# Mutating a minibinder against an Actinomyces DUF2218 protein

Our target is a DUF2218 domain-containing protein from Actinomyces.

Target sequence: MSEVMISVANVPTERAHRYGHQLASHMGRKIEAQWDAESARGILTFTREGLPSGECAISCTDQHLHLELKTSPEAVEHLEFVVGIHLARFGYRDGLEIAWVRTDPQTGEEVAGSTQGPLTAEDIERHRRSK

Starting binder: HEEEEEDEEEEREEEDTEEWRGWYFYVFRQYLRDKERRLRRELRRAGEEERERARRRLFDRFYWLYWLFFDDEGEGEGEAERLYLRFRRRFYRQ

The predicted pose of the binder on its target:
Amino acid sequence: MSEVMISVANVPTERAHRYGHQLASHMGRKIEAQWDAESARGILTFTREGLPSGECAISCTDQHLHLELKTSPEAVEHLEFVVGIHLARFGYRDGLEIAWVRTDPQTGEEVAGSTQGPLTAEDIERHRRSK
Amino acid sequence: HEEEEEDEEEEREEEDTEEWRGWYFYVFRQYLRDKERRLRRELRRAGEEERERARRRLFDRFYWLYWLFFDDEGEGEGEAERLYLRFRRRFYRQ
Repeated sequence: MSEVMISVANVPTERAHRYGHQLASHMGRKIEAQWDAESARGILTFTREGLPSGECAISCTDQHLHLELKTSPEAVEHLEFVVGIHLARFGYRDGLEIAWVRTDPQTGEEVAGSTQGPLTAEDIERHRRSK
Repeated sequence: HEEEEEDEEEEREEEDTEEWRGWYFYVFRQYLRDKERRLRRELRRAGEEERERARRRLFDRFYWLYWLFFDDEGEGEGEAERLYLRFRRRFYRQ
């Protein structure tokens, strides 16, 4: 029996193409990342030895940035946080909210995952103080 | 012209990431704070060995977050441990 957890976020934005590219470009400095600008699709692969592994597929519509994370149940919360917190920072001016929904692969039941963003006024103020 | 604009956006992204360093540390701390609190409750009646293993797992998760953002390959684990212990002291004051 596979121990794969699937978690999906459909992030409302009219700039899905820009944010998907930005996410793949930024993460590609640390992990394997592919982005195809023609199809507006990408994939992040978390394979660093000794750390949780998984894959996050990125795709776009006119109204959503779609993220599909496939990983183990013990890693899903951390990988949701990793992907989501980067996006929340990238799109803070657009108020991006990344809300994950996890699917049990055996029953098909959906349960709420974690949520990142939108950044609050306090978050933005904290950024200014660190400068 | 379009290539120049893309290069400028990438440079601004890198500078913005460093300027957001304090915010990243804050959100990492809050994320781990909730996990530390849950772990403390679940292990209130556990022995010291079980508590030590749980603390190691939490540190490993913190190090993984640190590596993804502040990857400084030669010295990153030592700095991550110091930051984690600092965050953990604040958890215990509550």

Every structure and every effect on binding here is computed from a model of the interface, not measured.

## G22R + W23F

We begin in the binder's second helix, where Gly22 grazes the target's Ser130 and Trp23 rests against its Ile85, Arg89, Leu119 and Asp123. G22R + W23F is a predicted loss for binding. The model cannot place this mutant with confidence. The smaller ring may cover too little, or arginine may crowd the interface, so we keep the starting design as the parent.

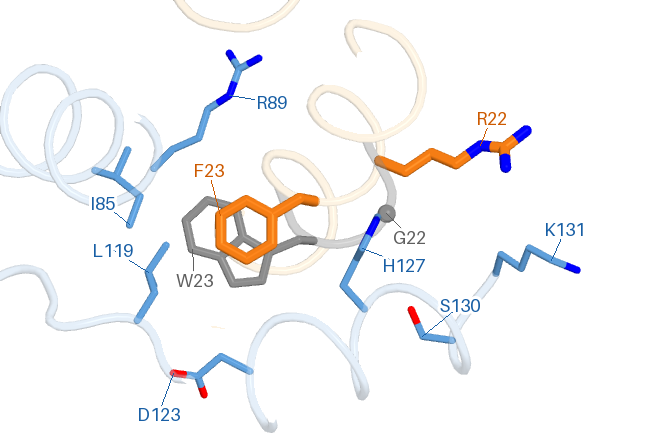
W23F and G22R near the target's Ile85, Arg89, Leu119 and Ser130, with old side chains gray, new ones orange and target residues blue. Throughout, dashed lines are the polar contacts of just the one model drawn; the discussion ignores those that don't recur across predictions.

## F28I + D71L

The binder's Phe28 leans on the target's Phe81, and Asp71, in a loop, brushes the target's Lys30. Given F28I + D71L, predicted binding stays about level. Ile28 finds no lasting contact, Leu71 remains marginal, and the pose shifts, taking the binder's Tyr31 off the target's His78. Neither original side chain seems essential. The parent stands.

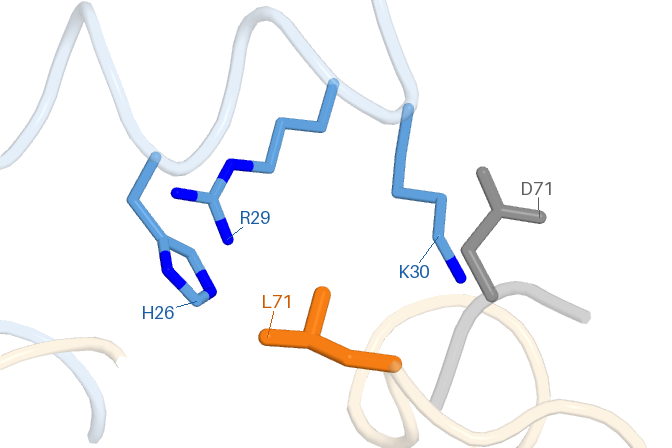
D71L near the target's His26, Arg29 and Lys30, with the old binder laid onto the new pose.

## E19Y + L68D

The binder's Glu19 makes a backbone hydrogen bond with the target's His127. Leu68, in the third helix, makes one with the target's Lys30 and sits against its Val82. Owing to E19Y + L68D, the modelled complex weakens, and we drop the mutant. No reliable pose emerges. A charge against greasy valine is a plausible cause, though the tyrosine may contribute.

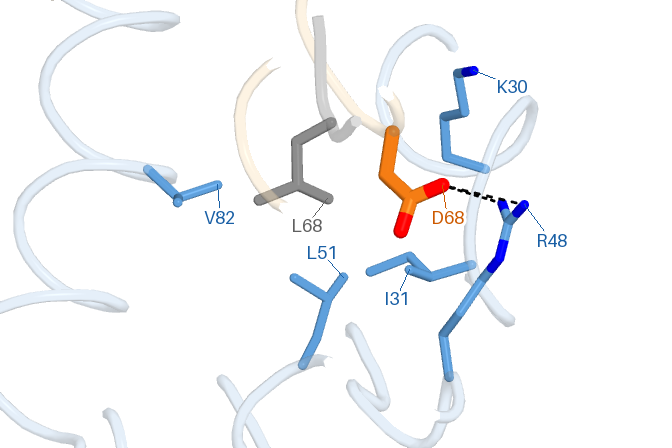
L68D among the target's Lys30, Ile31 and Val82.

## Y31F + K35E

Back in the second helix, Tyr31 hydrogen-bonds to the target's His78 and lies against both that residue and Phe81. The binder's Lys35 forms a salt bridge with the target's Glu77. Y31F + K35E is expected to leave the complex essentially unchanged. Phe31 keeps the packing, while Glu35 brings like charges together, apparently at little cost. The ring may matter more than these polar contacts. We keep the parent.

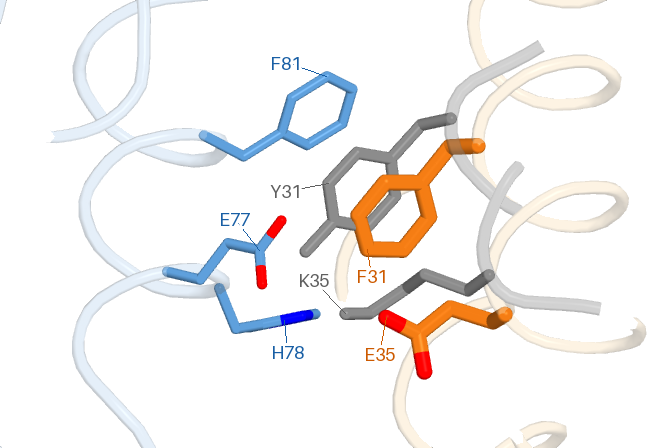
Y31F and K35E beside the target's Glu77, His78 and Phe81.

## Y31L + R38K

Now we take away Tyr31's ring and also change the binder's Arg38, which pairs with the target's Glu77. Y31L + R38K is a loss for predicted binding, and we set it aside. Its placement is uncertain. Since lysine keeps the charge and phenylalanine was tolerated at 31, I suspect leucine poorly replaces a flat aromatic face.

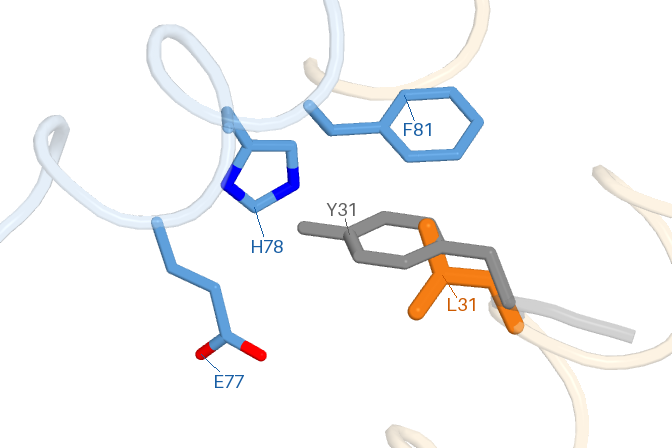
Y31L beside the target's Glu77, His78 and Phe81.

## D16N + K35R

The binder's Asp16, in a loop, only skims the target's Arg89, while Lys35 has its salt bridge to the target's Glu77. With D16N + K35R, computed binding holds roughly steady. Asn16 has no consistent partner, and Arg35 preserves the bridge. These conservative swaps seem to offer nothing new, so the parent stays.

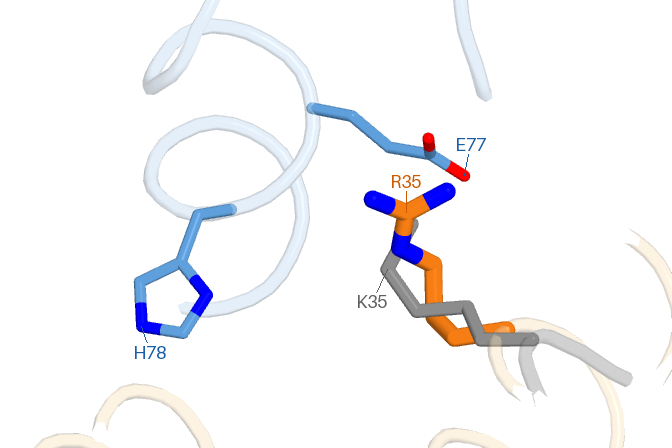
K35R next to the target's Glu77 and His78.

## E9R + W20F

In the binder's first helix, Glu9 pairs with the target's Arg18. In the second, Trp20 lies against the target's Arg89, Tyr92, Leu119 and His127. After E9R + W20F, the modelled complex holds about as before. Arg9 loses the salt bridge, and Phe20 settles against the target's Arg89 and Phe90. A smaller aromatic ring can apparently serve here. We continue with the same parent.

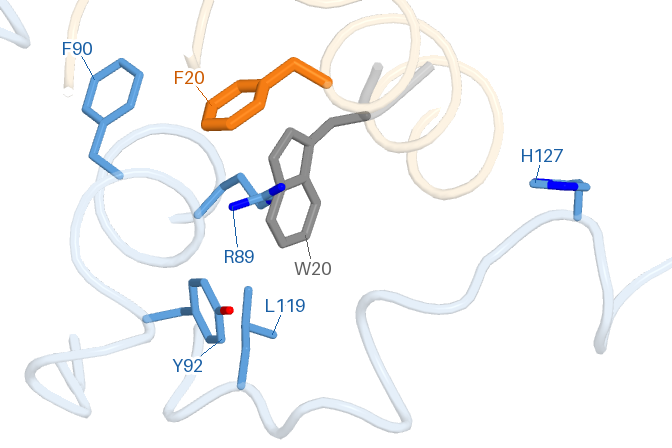
W20F among the target's Arg89, Phe90, Tyr92, Leu119 and His127.

## R61S + F69L

In the third helix, the binder's Arg61 rests on the target's His78, and Phe69 makes a backbone hydrogen bond with the target's Lys30. R61S + F69L is expected to strengthen the complex greatly. Ser61 keeps its contact with His78 and adds a hydrogen bond, while Leu69 nestles against the target's Phe81, Val82 and Ile85. The binder's Tyr31 also gains a hydrogen bond to the His78 backbone.

Smaller side chains may let this helix seat better, with leucine suiting the hydrophobic patch, though we cannot divide the credit. This mutant becomes the parent.

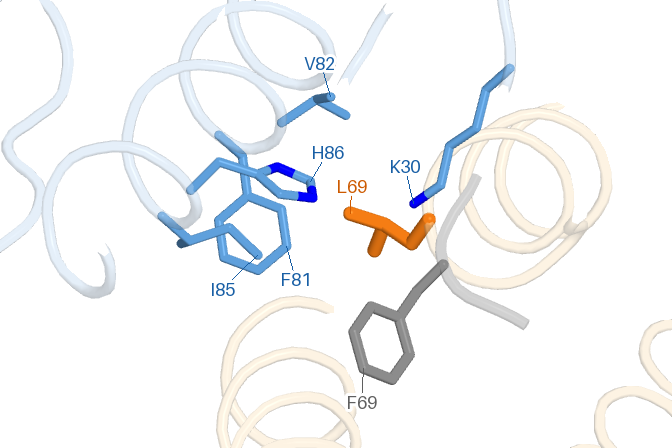
F69L near the target's Lys30, Phe81, Val82 and Ile85.

## W20S + Y31F

In this parent, Trp20 still covers the target's Arg89, Tyr92, Leu119 and His127, and Tyr31 is hydrogen-bonded to the target's His78. W20S + Y31F is a large predicted loss for binding, so neither mutation is kept. Phe31 retains its packing without the hydrogen bonds. Ser20 bonds to Arg89 but gives up the ring's broad contact, and the binder's Thr17 and Tyr24 lose their bonds to that arginine. As Y31F was tolerated earlier, the serine is the likelier cause.

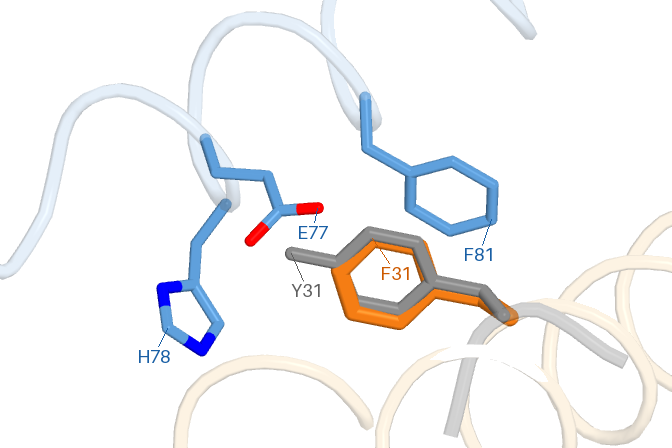
Y31F against the target's Glu77, His78 and Phe81.

## E3R + F28L

The binder's Glu3 sits in a loop with no regular target partner, and Phe28 now only grazes the target's Phe81. Given E3R + F28L, predicted binding drops. Both positions remain peripheral, although the binder's Trp64 loses its hydrogen bond to the backbone of the target's Thr47. The mutated residues' own contacts don't explain the result. We keep the parent.

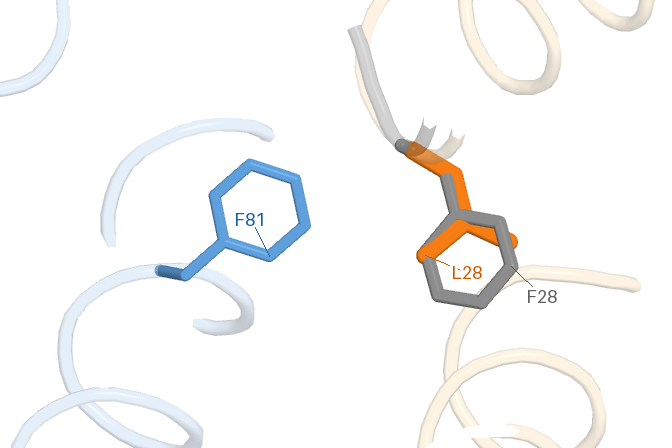
F28L near the target's Phe81.

## E13F + R38H

Here the binder's Glu13 lies against the target's Gln22, and Arg38 still pairs with its Glu77. With E13F + R38H, the computed complex is about as strong as before. Phe13 takes over the Gln22 contact, and His38 drifts out of steady contact. That salt bridge looks dispensable, which supports our suspicion about Y31L. The parent is unchanged.

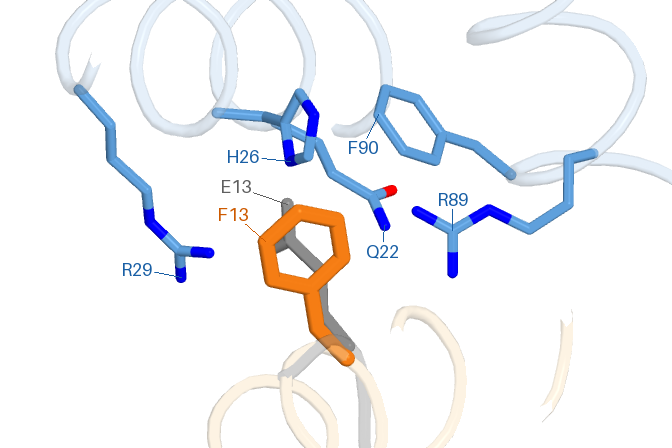
E13F near the target's Gln22, His26 and Arg29.

## W23H + W64Y

The binder's Trp23 touches the target's Ile85 and Leu119. Trp64 hydrogen-bonds to the target's Thr47 backbone and spreads across its Arg48, Ser53, Ala75, His78 and Leu79. W23H + W64Y is expected to weaken the complex severely, and we discard it. There is no trustworthy pose to inspect. Smaller, more polar rings probably cannot fill these sites, though either mutation could dominate.

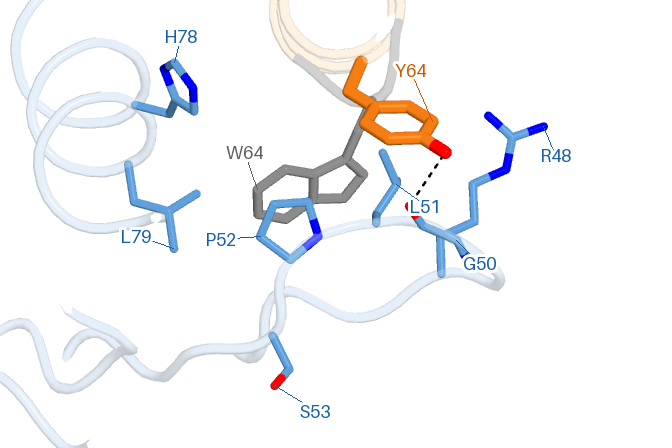
W64Y among the target's Arg48, Ser53, His78 and Leu79.

## E4S + E14T

The binder's Glu4, in a loop, makes no sustained contact, while Glu14, in the first helix, forms a salt bridge with the target's Arg29. E4S + E14T is a predicted gain for binding. Ser4 remains uninvolved. Thr14 hydrogen-bonds to the target's Gln22, makes a backbone hydrogen bond with Arg89, and tucks against Arg89, Phe90 and Tyr92. The binder's Asp7 and Glu10 also pick up salt bridges to the target's Arg15.

Threonine, compact and carrying both a hydroxyl and a methyl, plausibly helps the helix dock on this mixed surface. Both mutations go into the new parent.

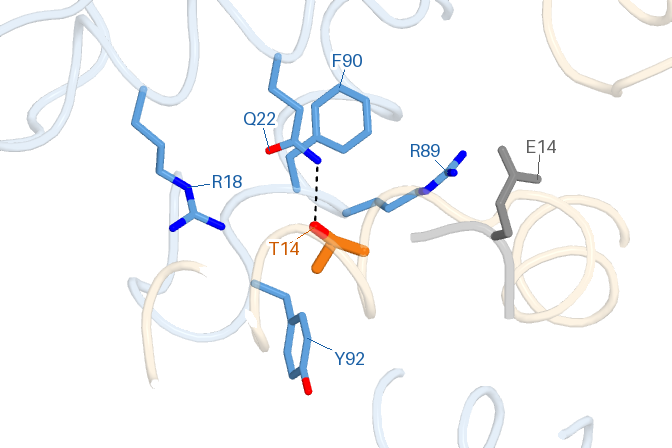
E14T among the target's Gln22, Arg89, Phe90 and Tyr92, with the old binder laid onto the new pose.

## R12L + W64D

The binder's Arg12 has no stable partner, whereas Trp64 fills the site around the target's Arg48, His78 and Leu79. Given R12L + W64D, predicted binding drops sharply. Neither new residue holds a target contact, and the binder's Asp7 and Glu10 lose salt bridges. Aspartate's charge seems no substitute for tryptophan's broad surface, even with an arginine nearby. The parent stays.

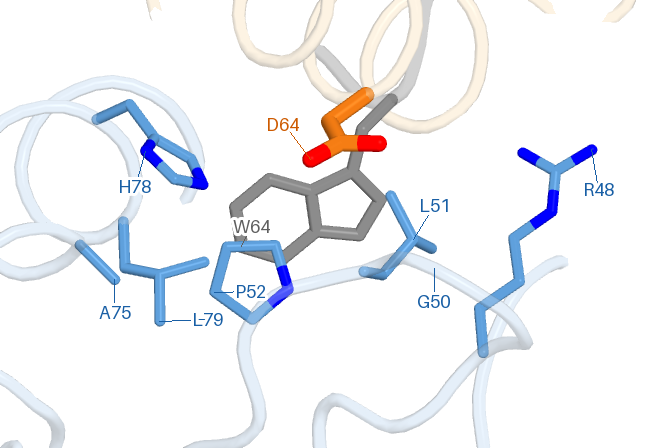
W64D near the target's Arg48, Ala75, His78 and Leu79.

## R12L + W20S

Next we combine that Arg12 mutation with one at Trp20, whose ring covers the target's Arg89, Tyr92, Leu119 and His127. Owing to R12L + W20S, the modelled complex weakens. Ser20 again offers only a hydrogen bond to Arg89, Leu12 skims the target's Gln22 and Arg93, and the pose shifts. The missing ring is the likely reason, though R12L is never tested alone. We pass over this mutant.

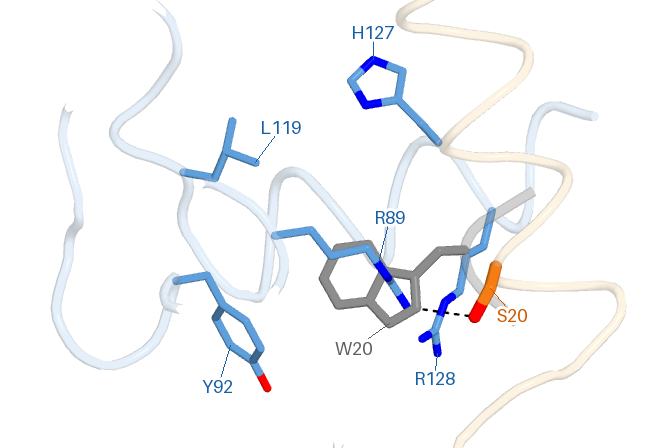
W20S among the target's Arg89, Tyr92, Leu119 and His127.

## T14E + L65T

This mutant restores glutamate at binder position 14, where threonine meets the target's Gln22, Arg89, Phe90 and Tyr92. It also replaces Leu65, which leans on the target's His78. T14E + L65T is expected to weaken the complex. Thr65 hydrogen-bonds to His78 and touches the target's Phe81, but Glu14 finds no firm contact. That fits the idea that Thr14 anchors the first helix, although L65T may share the cost. We keep the parent.

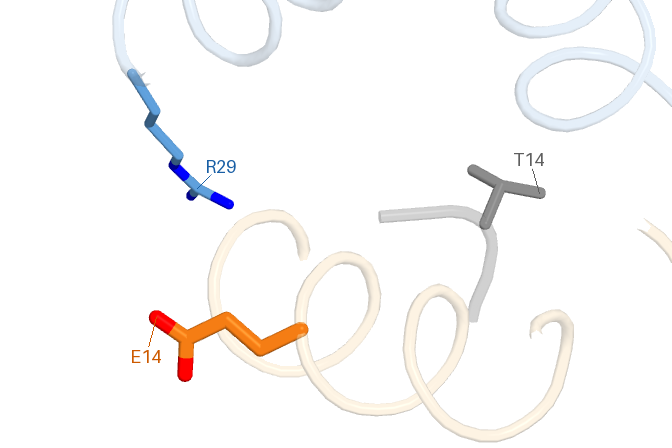
T14E near the target's Arg29, with the old binder laid onto the new pose.

## F28L + Y31F

The binder's Phe28 brushes the target's Phe81, while Tyr31 lies against its Glu77, His78 and Phe81 and hydrogen-bonds to His78. F28L + Y31F is predicted to be roughly binding-neutral. Leu28 stays marginal, and Phe31 keeps the packing, so the hydroxyl again looks optional. In hindsight, this points toward E3R and W20S in the earlier losses involving these mutations. The parent stands.

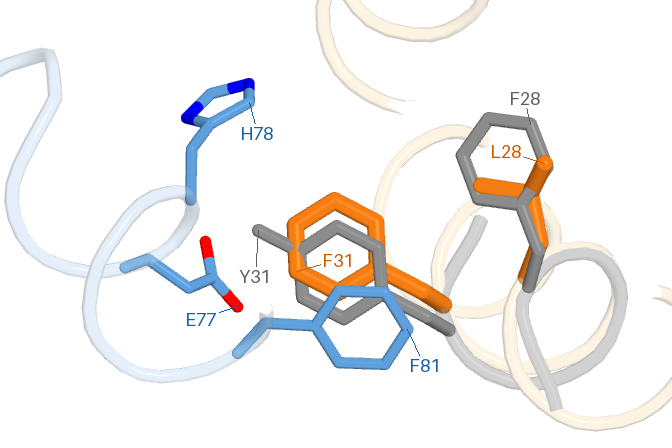
Y31F and F28L near the target's Glu77, His78 and Phe81.

## What this target wants from a binder

Our best design carries E4S + E14T + R61S + F69L. Its interface is confidently modelled, and its predicted binding is far better than the starting design's.

Final binder: HEESEEDEEEERETEDTEEWRGWYFYVFRQYLRDKERRLRRELRRAGEEERERARRRLFDSFYWLYWLLFDDEGEGEGEAERLYLRFRRRFYRQ

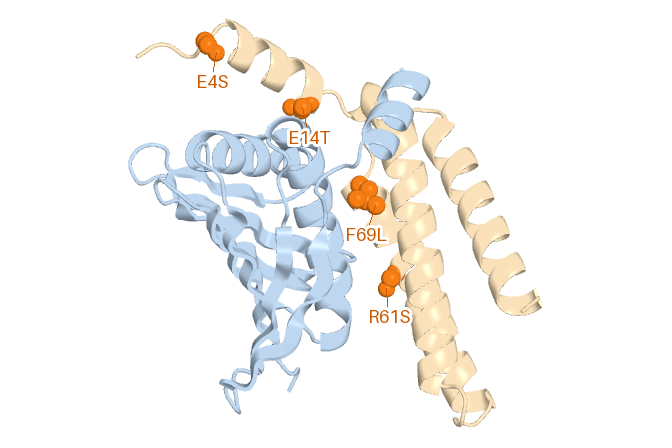
The whole final complex, with the target pale blue, the binder pale orange and side chains that differ from the start as orange spheres.

First, the predictions favor broad aromatic side chains. They support tryptophan at binder position 64, against the target's Arg48, His78 and Leu79, and probably at 23, against its Ile85 and Leu119. Position 20 takes tryptophan or phenylalanine beside the target's Arg89, and position 31 takes tyrosine or phenylalanine over its His78 and Phe81.

Second, they favor compact residues that fit closely. On the binder, that means leucines at 68 and 69 around the target's Val82, serine at 61 bonding to its His78, and threonine at 14 against its Arg89, Phe90 and Tyr92. Because the mutations came in pairs, these individual preferences remain inferences.

Finally, the predictions argue against small polar residues at binder positions 20 and 64, losing the ring at 31, and placing a charge at 68. Salt bridges from positions 35 and 38 to the target's Glu77 can each be lost with little predicted effect, so the models favor getting the packing in place first.